A protein surface that mixes greasy side chains with charged ones poses an awkward problem: a binder has to cover the first kind without stranding the second away from water. The target here, a PH domain-containing protein, presents such a mixture across its strands and loops, and the binder is an antibody Fv.

Target sequence: MEQQIEAKLTGTDSTIDGTLEPIAYGNFTKAYEFKSVDGTLHLIIAQEADGGWIRLTGTEPYLSSWIDELAAQVG

Starting antibody: VH: QVQLVQSGAEVKKPGASVKVSCKASGYTFTRSFFVWVRQAPGQGLEWMGDLLASSGRTFYSENFKGRVTMTRDTSTSTVYMELSSLRSEDTAVYYCARSDVDYRNRLHWGQGTLVTVSS VL: DIQMTQSPSSLSASVGDRVTITCQASQDIFGFISWYQQKPGKAPKLLIYYANNLEDGVPSRFSGSGSGQDYTLTISSLQPEDFATYYCLQFYRPPFTFGQGTKLEIK

Residues are numbered sequentially along each chain, not by an antibody scheme. Every gain, loss and neutral result below is a computed estimate, as is every structure, and none is measured.

The first round changes heavy-chain phenylalanine 59 to valine, valine 101 to threonine and arginine 104 to leucine, plus light-chain phenylalanine 30 to tyrosine. Predicted affinity is lower than at the start. In CDR-H3, Leu104 still touches target Leu56 but loses arginine's hydrogen bonds to Leu56 and Glu60, and Thr101 loses a backbone bond to target Arg55. Val59 in CDR-H2 meets target Gly26 instead of Phe28. These losses seem to outweigh a new hydrogen bond from Tyr30 in CDR-L1 to target Lys35.

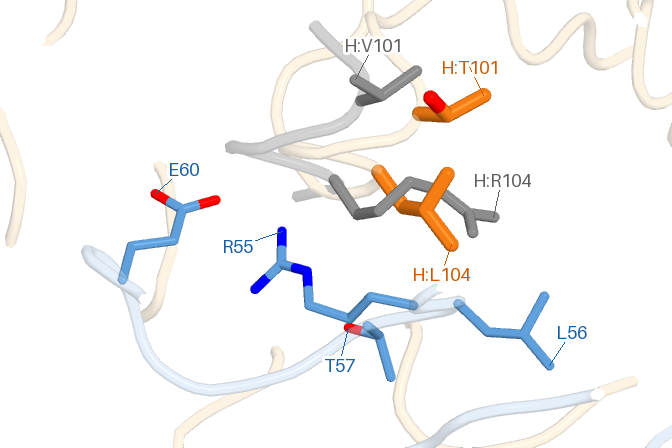
Heavy-chain arginine 104 to leucine and valine 101 to threonine, with old side chains gray, new ones orange, and target Arg55, Leu56, Thr57 and Glu60 blue. The close-ups each come from a single predicted structure, whose polar contacts are dashed; the text counts only contacts that most of the models share.

Working again from the start, the next round changes light-chain phenylalanine 32 to tyrosine and phenylalanine 96 to tryptophan. The calculation strongly disfavors the pair. Phe32 in CDR-L1 lies against target His42, Thr57 and Gly58, while Phe96 in CDR-L3 grazes target Tyr25. Both replacements are larger, so crowding is possible, but the variant cannot be placed reliably enough to tell.

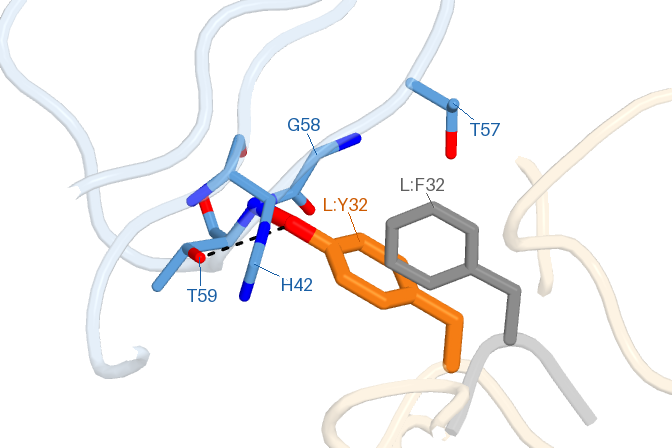
Light-chain phenylalanine 32 to tyrosine beside target His42, Thr57 and Gly58.

Heavy-chain valine 101 to threonine and tyrosine 103 to aspartate come with light-chain phenylalanine 32 to serine and proline 94 to isoleucine. This variant is predicted to bind worse. In CDR-H3, a ring resting on target Glu60 becomes a nearby negative charge, which probably repels it. Little Ser32 only brushes target His42, giving up the phenyl ring's broad contact. Thr101 and Ile94 preserve their predecessors' contacts.

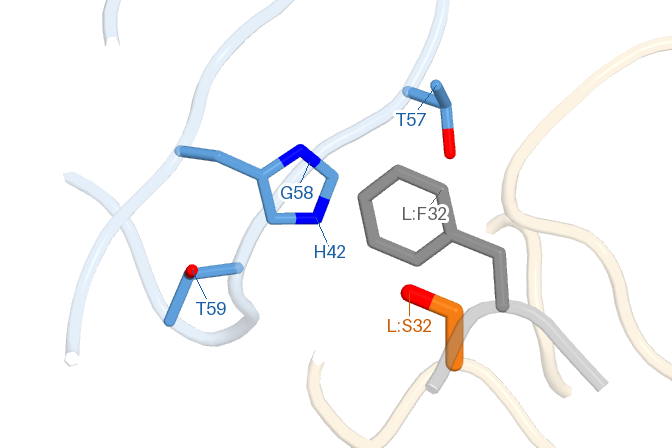
Light-chain phenylalanine 32 to serine beside target His42, Thr57 and Gly58.

Changing heavy-chain tyrosine 103 to lysine and light-chain arginine 93 to tryptophan is predicted to be tolerated, with about the same affinity. Lys103 makes only glancing contact with the target. In CDR-L3, Trp93 gives up a salt bridge to target Glu33 but adds Ile44 to its contacts with target Ile23 and Tyr25, so extra packing may offset the losses. The starting antibody remains the best design so far.

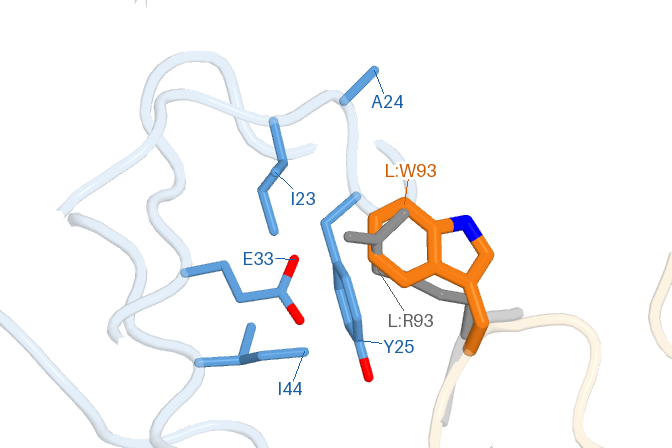
Light-chain arginine 93 to tryptophan among target Ile23, Tyr25, Glu33 and Ile44.

Next come heavy-chain phenylalanine 59 to tryptophan and light-chain phenylalanine 91 to leucine. The predicted effect is positive, and both are carried forward. The larger ring at 59 keeps target Phe28 and extends to Tyr25 and Gly26, while heavy-chain Phe33 settles against target Leu56. Position 91 in CDR-L3 hardly meets the target in either form. Tryptophan's wider coverage is a plausible explanation, though the two changes are not tested apart here.

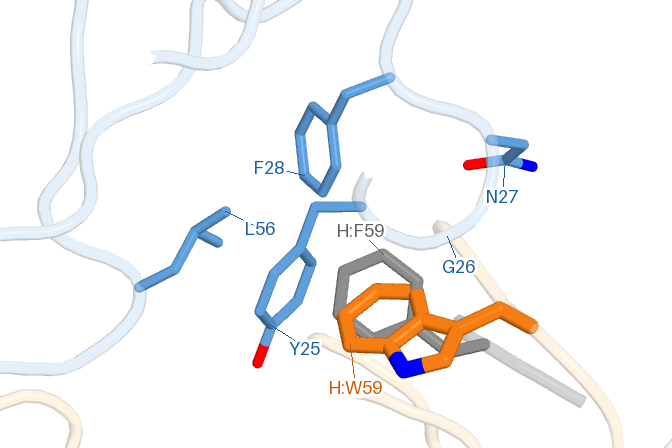
Heavy-chain phenylalanine 59 to tryptophan near target Tyr25, Gly26 and Phe28.

The following round combines heavy-chain alanine 53 to glycine and serine 55 to histidine with light-chain asparagine 53 to serine and phenylalanine 96 to tyrosine. Predicted affinity is higher, and all four join the best design so far. In CDR-H2, Ser55 bonds only to target Glu48, whereas His55 lies against Glu48 and Asp50 and hydrogen-bonds to the latter. Neighboring Ser54 takes over the Glu48 bond. Tyr96 turns a faint contact with target Tyr25 into packing and a hydrogen bond. Either site could contribute, while neither chain's residue 53 steadily touches the target.

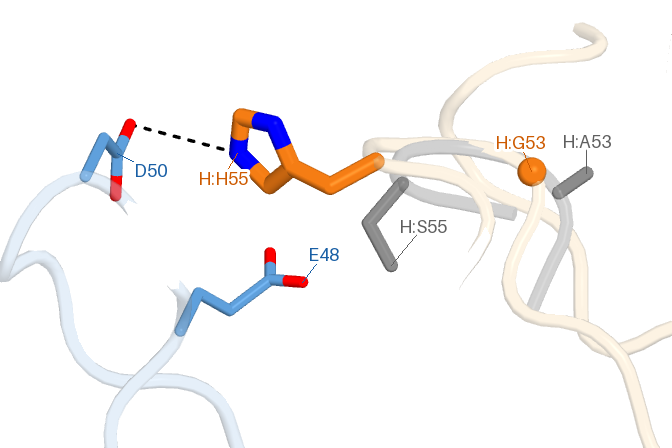
Heavy-chain serine 55 to histidine and alanine 53 to glycine, with target Glu48 and Asp50.

Heavy-chain phenylalanine 33 to valine, paired with valine 101 to glutamate in the same chain, is predicted to be very damaging. Shrinking residue 33 in CDR-H1 removes its contact with target Leu56. Glutamate might look like a natural partner for target Arg55, but it forms only the existing backbone bond. The pair may therefore sacrifice hydrophobic packing while introducing a charge with no salt bridge to repay it.

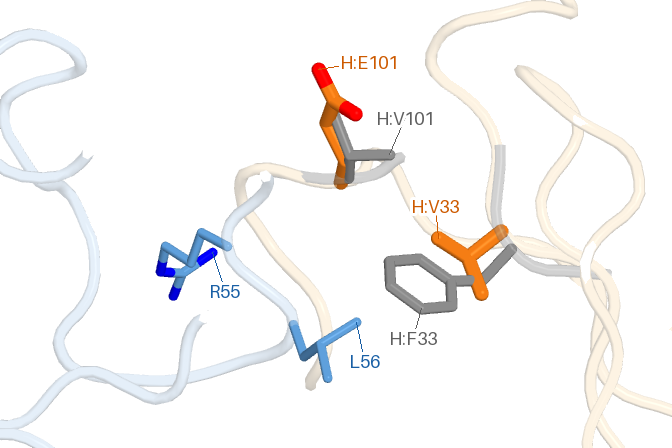
Heavy-chain valine 101 to glutamate and phenylalanine 33 to valine, with target Arg55 and Leu56.

On the light chain, phenylalanine 32 to tyrosine returns alongside arginine 93 to leucine. The result is predicted to bind far worse. Tyr32 keeps the ring's packing and adds hydrogen bonds to target His42 and the Gly58 backbone. Leu93 retains target Tyr25 but loses Ile23 and the Glu33 salt bridge. Those losses may matter, or the new hydroxyl may cost more to bury than its bonds return.

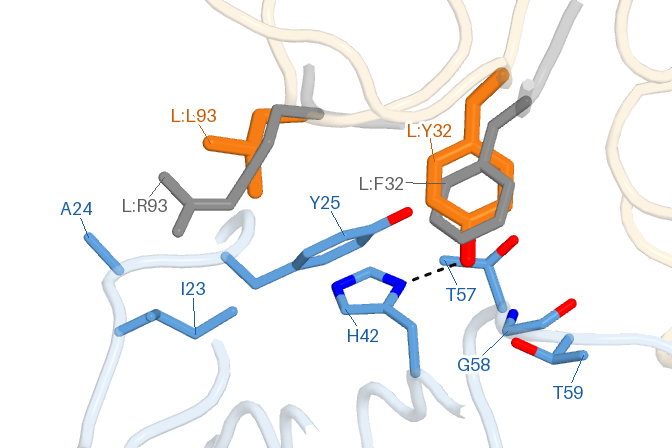
Light-chain phenylalanine 32 to tyrosine and arginine 93 to leucine, with target Ile23, Tyr25, His42 and Gly58.

With light-chain tyrosine 50 to proline and leucine 91 to phenylalanine, the predicted effect is negative. Tyr50 in CDR-L2 rests on target Thr59 and Glu60, whereas proline scarcely reaches Glu60, and light-chain Phe32 also loses target Thr57. The restored Phe91 remains marginal, so losing the ring at 50, or constraining that loop, looks the likelier cause.

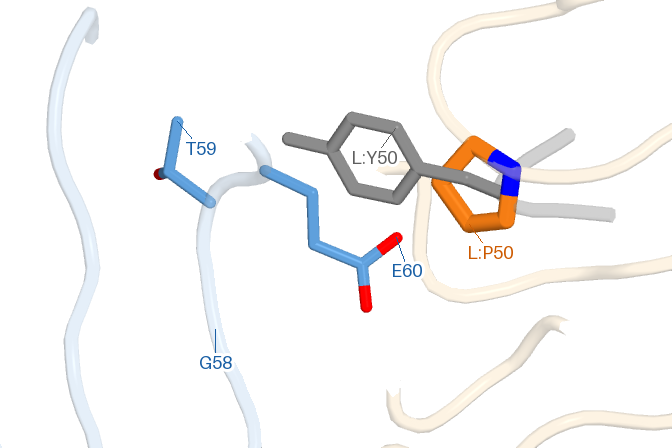
Light-chain tyrosine 50 to proline near target Gly58, Thr59 and Glu60.

Another round changes heavy-chain histidine 55 to lysine and light-chain phenylalanine 32 to histidine. It is disfavored by the calculation. Lys55 makes a salt bridge with target Asp50 but lacks histidine's packing, and heavy-chain Ser54 loses its bond to target Glu48. His32 keeps the old contacts and adds hydrogen bonds to target His42 and Thr57. Polar groups must shed water to make such bonds, which may cancel their benefit.

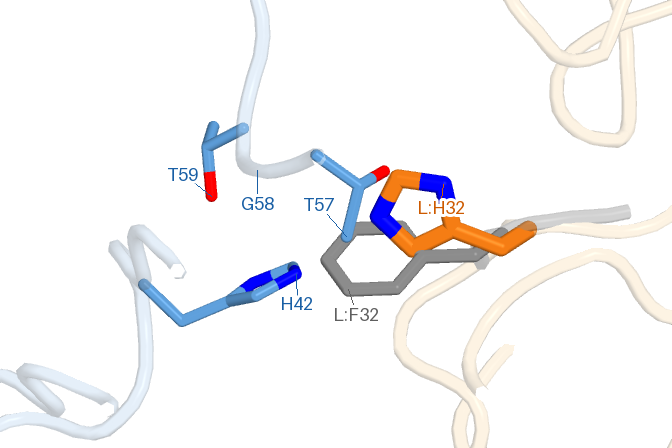
Light-chain phenylalanine 32 to histidine beside target His42, Thr57 and Gly58.

Heavy-chain aspartate 102 to asparagine is tried with light-chain phenylalanine 30 to threonine, and predicted affinity is much lower. Asn102 in CDR-H3 preserves the contacts with target Arg55 and Tyr62, though without a negative charge. Thr30 hydrogen-bonds to target His42 but no longer reaches Lys35. An aromatic ring can lie along lysine's hydrocarbon stem, so that lost packing is a candidate, as is the missing charge near Arg55.

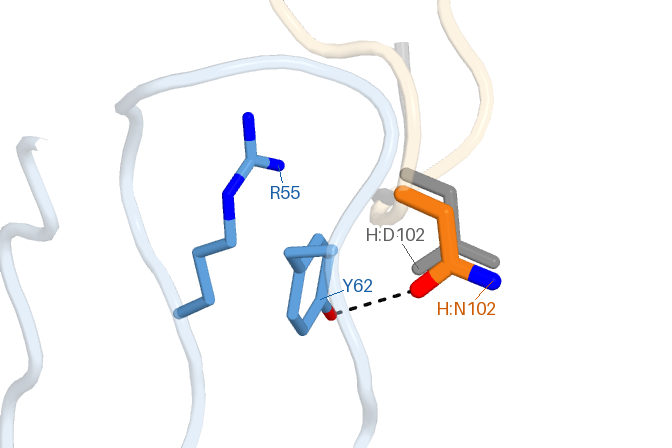
Heavy-chain aspartate 102 to asparagine with target Arg55 and Tyr62.

Changing heavy-chain tryptophan 59 to tyrosine and light-chain tyrosine 50 to histidine has a strongly negative predicted effect. Tyr59 touches target Gly26 and Asn27 but lets go of Phe28. His50 merely skims target Gly58 and Glu60, losing the packing on Thr59 and Glu60. Heavy-chain contacts with target Arg55, Leu56 and Thr57 are lost too, suggesting that the smaller rings let the interface shift.

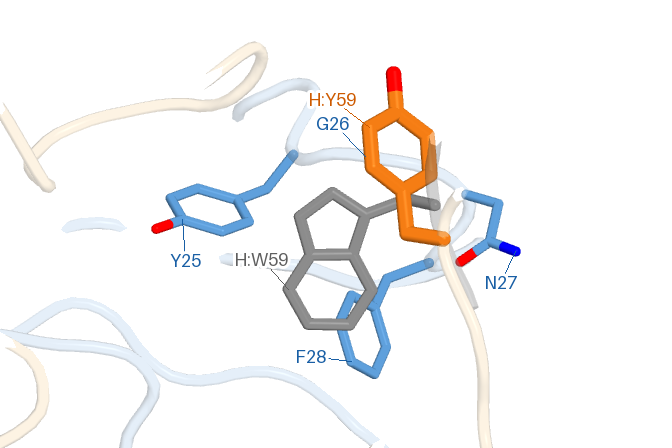
Heavy-chain tryptophan 59 to tyrosine near target Gly26, Asn27 and Phe28.

Then come heavy-chain arginine 57 to glutamine and light-chain arginine 93 to methionine. The pair is predicted to be advantageous and enters the best design so far. Gln57 in CDR-H2 keeps a hydrogen bond to target Asn27 and packing on Phe28, but drops the bond to Asn27's backbone. Met93 keeps target Tyr25 while losing Ile23 and the Glu33 salt bridge. These contacts do not explain the gain, although neutral side chains may be cheaper to bury than arginines.

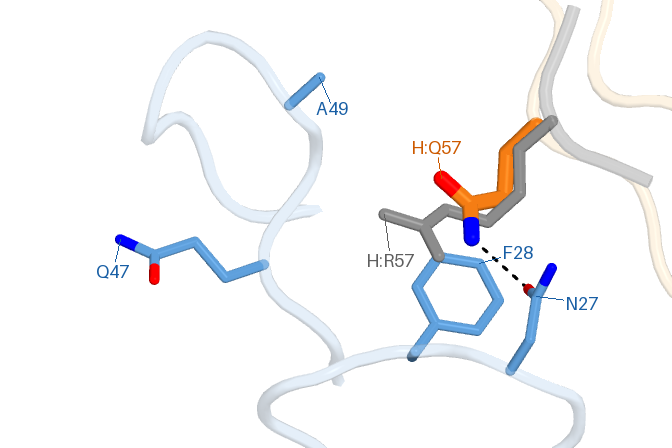
Heavy-chain arginine 57 to glutamine beside target Asn27 and Phe28.

On that background, light-chain tyrosine 50 to glutamine and proline 94 to glutamine are strongly disfavored by the calculation. Gln50 loses the ring's packing on target Thr59 and Glu60 and its hydrogen bond to the Glu60 backbone. Gln94 still touches target Tyr25, though removing proline could loosen CDR-L3. As with proline and histidine at 50, the replacement leaves this target loop less covered.

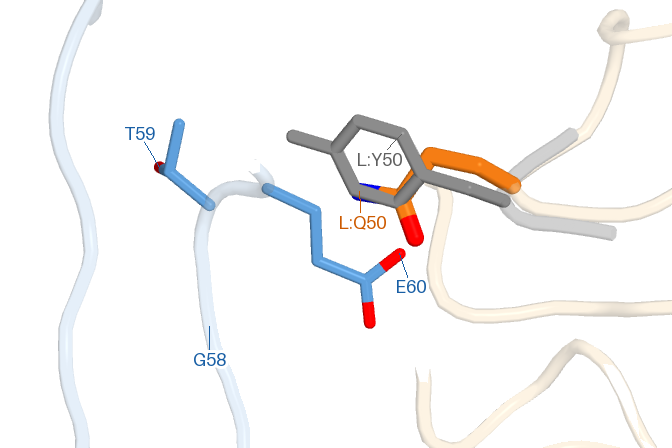
Light-chain tyrosine 50 to glutamine near target Gly58, Thr59 and Glu60.

In the heavy chain, phenylalanine 33 to asparagine is combined with asparagine 105 to arginine. This variant is predicted to bind much worse. Beforehand, Phe33 leans on target Leu56 and Asn105 in CDR-H3 hydrogen-bonds to target Glu60. Arginine could in principle pair with that glutamate, but no dependable model of the complex emerges, so the cause stays open.

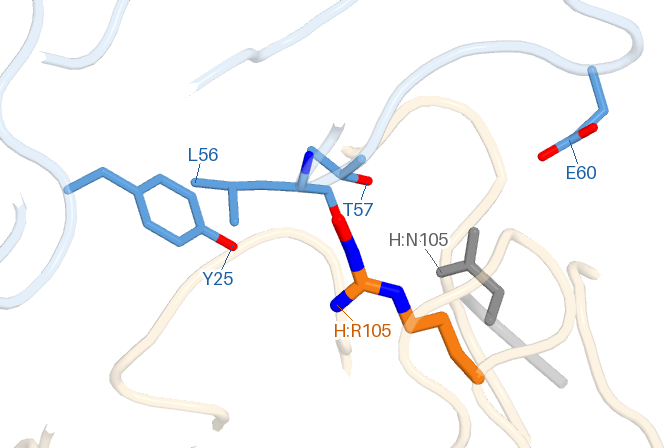
Heavy-chain asparagine 105 to arginine with target Tyr25, Leu56, Thr57 and Glu60.

Light-chain phenylalanine 30 to lysine and tyrosine 49 to serine are together predicted to be highly damaging. Lys30 keeps target His42 but loses Lys35, whose like charge may repel it. Framework residue 49 gives up only a slight touch on target Glu60, although heavy-chain Asn105 also loses its bond to that residue, hinting at an indirect supporting role.

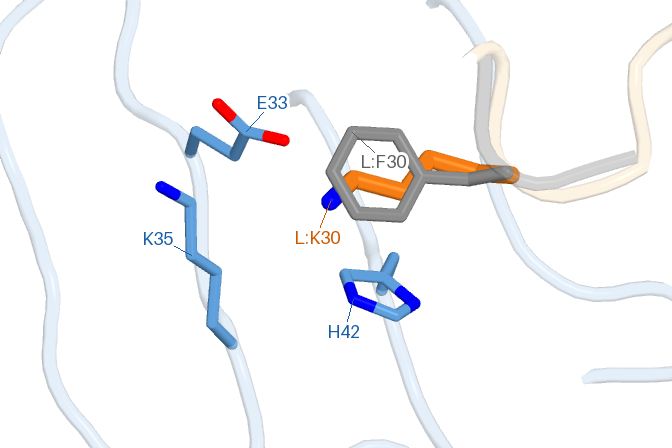
Light-chain phenylalanine 30 to lysine near target Glu33, Lys35 and His42.

The best design overall carries heavy-chain Gly53, His55, Gln57 and Trp59 with light-chain Ser53, Leu91, Met93 and Tyr96. It is predicted to bind far better than the start, and its interface is modelled with confidence.

Final antibody: VH: QVQLVQSGAEVKKPGASVKVSCKASGYTFTRSFFVWVRQAPGQGLEWMGDLLGSHGQTWYSENFKGRVTMTRDTSTSTVYMELSSLRSEDTAVYYCARSDVDYRNRLHWGQGTLVTVSS VL: DIQMTQSPSSLSASVGDRVTITCQASQDIFGFISWYQQKPGKAPKLLIYYANSLEDGVPSRFSGSGSGQDYTLTISSLQPEDFATYYCLQLYMPPYTFGQGTKLEIK

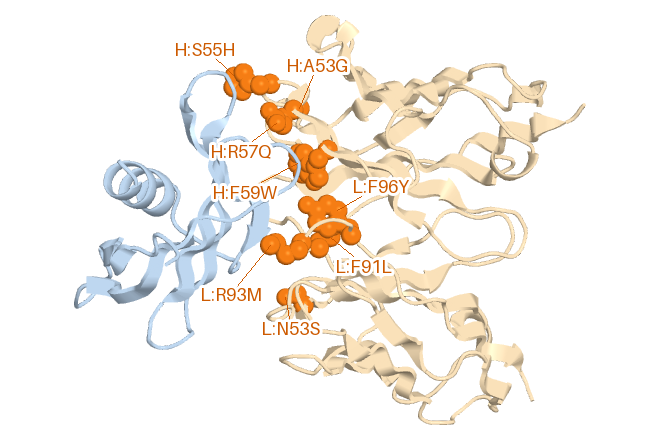
The whole final complex, with the target pale blue, the antibody pale orange and side chains that differ from the start as orange spheres.

Against this target, the predictions favor broad aromatic coverage. In the light chain, that means Phe30 on target Lys35 and His42, Phe32 on His42, Thr57 and Gly58, and Tyr50 on Thr59 and Glu60. Light-chain Tyr92 and Tyr96 combine packing with hydrogen bonds to target Glu33 and Tyr25, respectively. In the heavy chain, Phe33 covers target Leu56 and Trp59 spans target Gly26 and Phe28.

Around those rings, the calculation favors mostly neutral partners: heavy-chain Ser54 and His55 at target Glu48 and Asp50, heavy-chain Gln57 at target Asn27, and light-chain Met93 on target Tyr25. CDR-H3 keeps its original sequence, hydrogen-bonding to target Arg55, Glu60 and Tyr62.

The predictions argue against shrinking the contact rings, making light-chain position 32 more polar, and putting like charges beside target Glu60 or Lys35. Because the changes come in groups, these preferences are inferences, but an added hydrogen bond or salt bridge repeatedly fails to deliver higher predicted affinity when packing is lost along with it.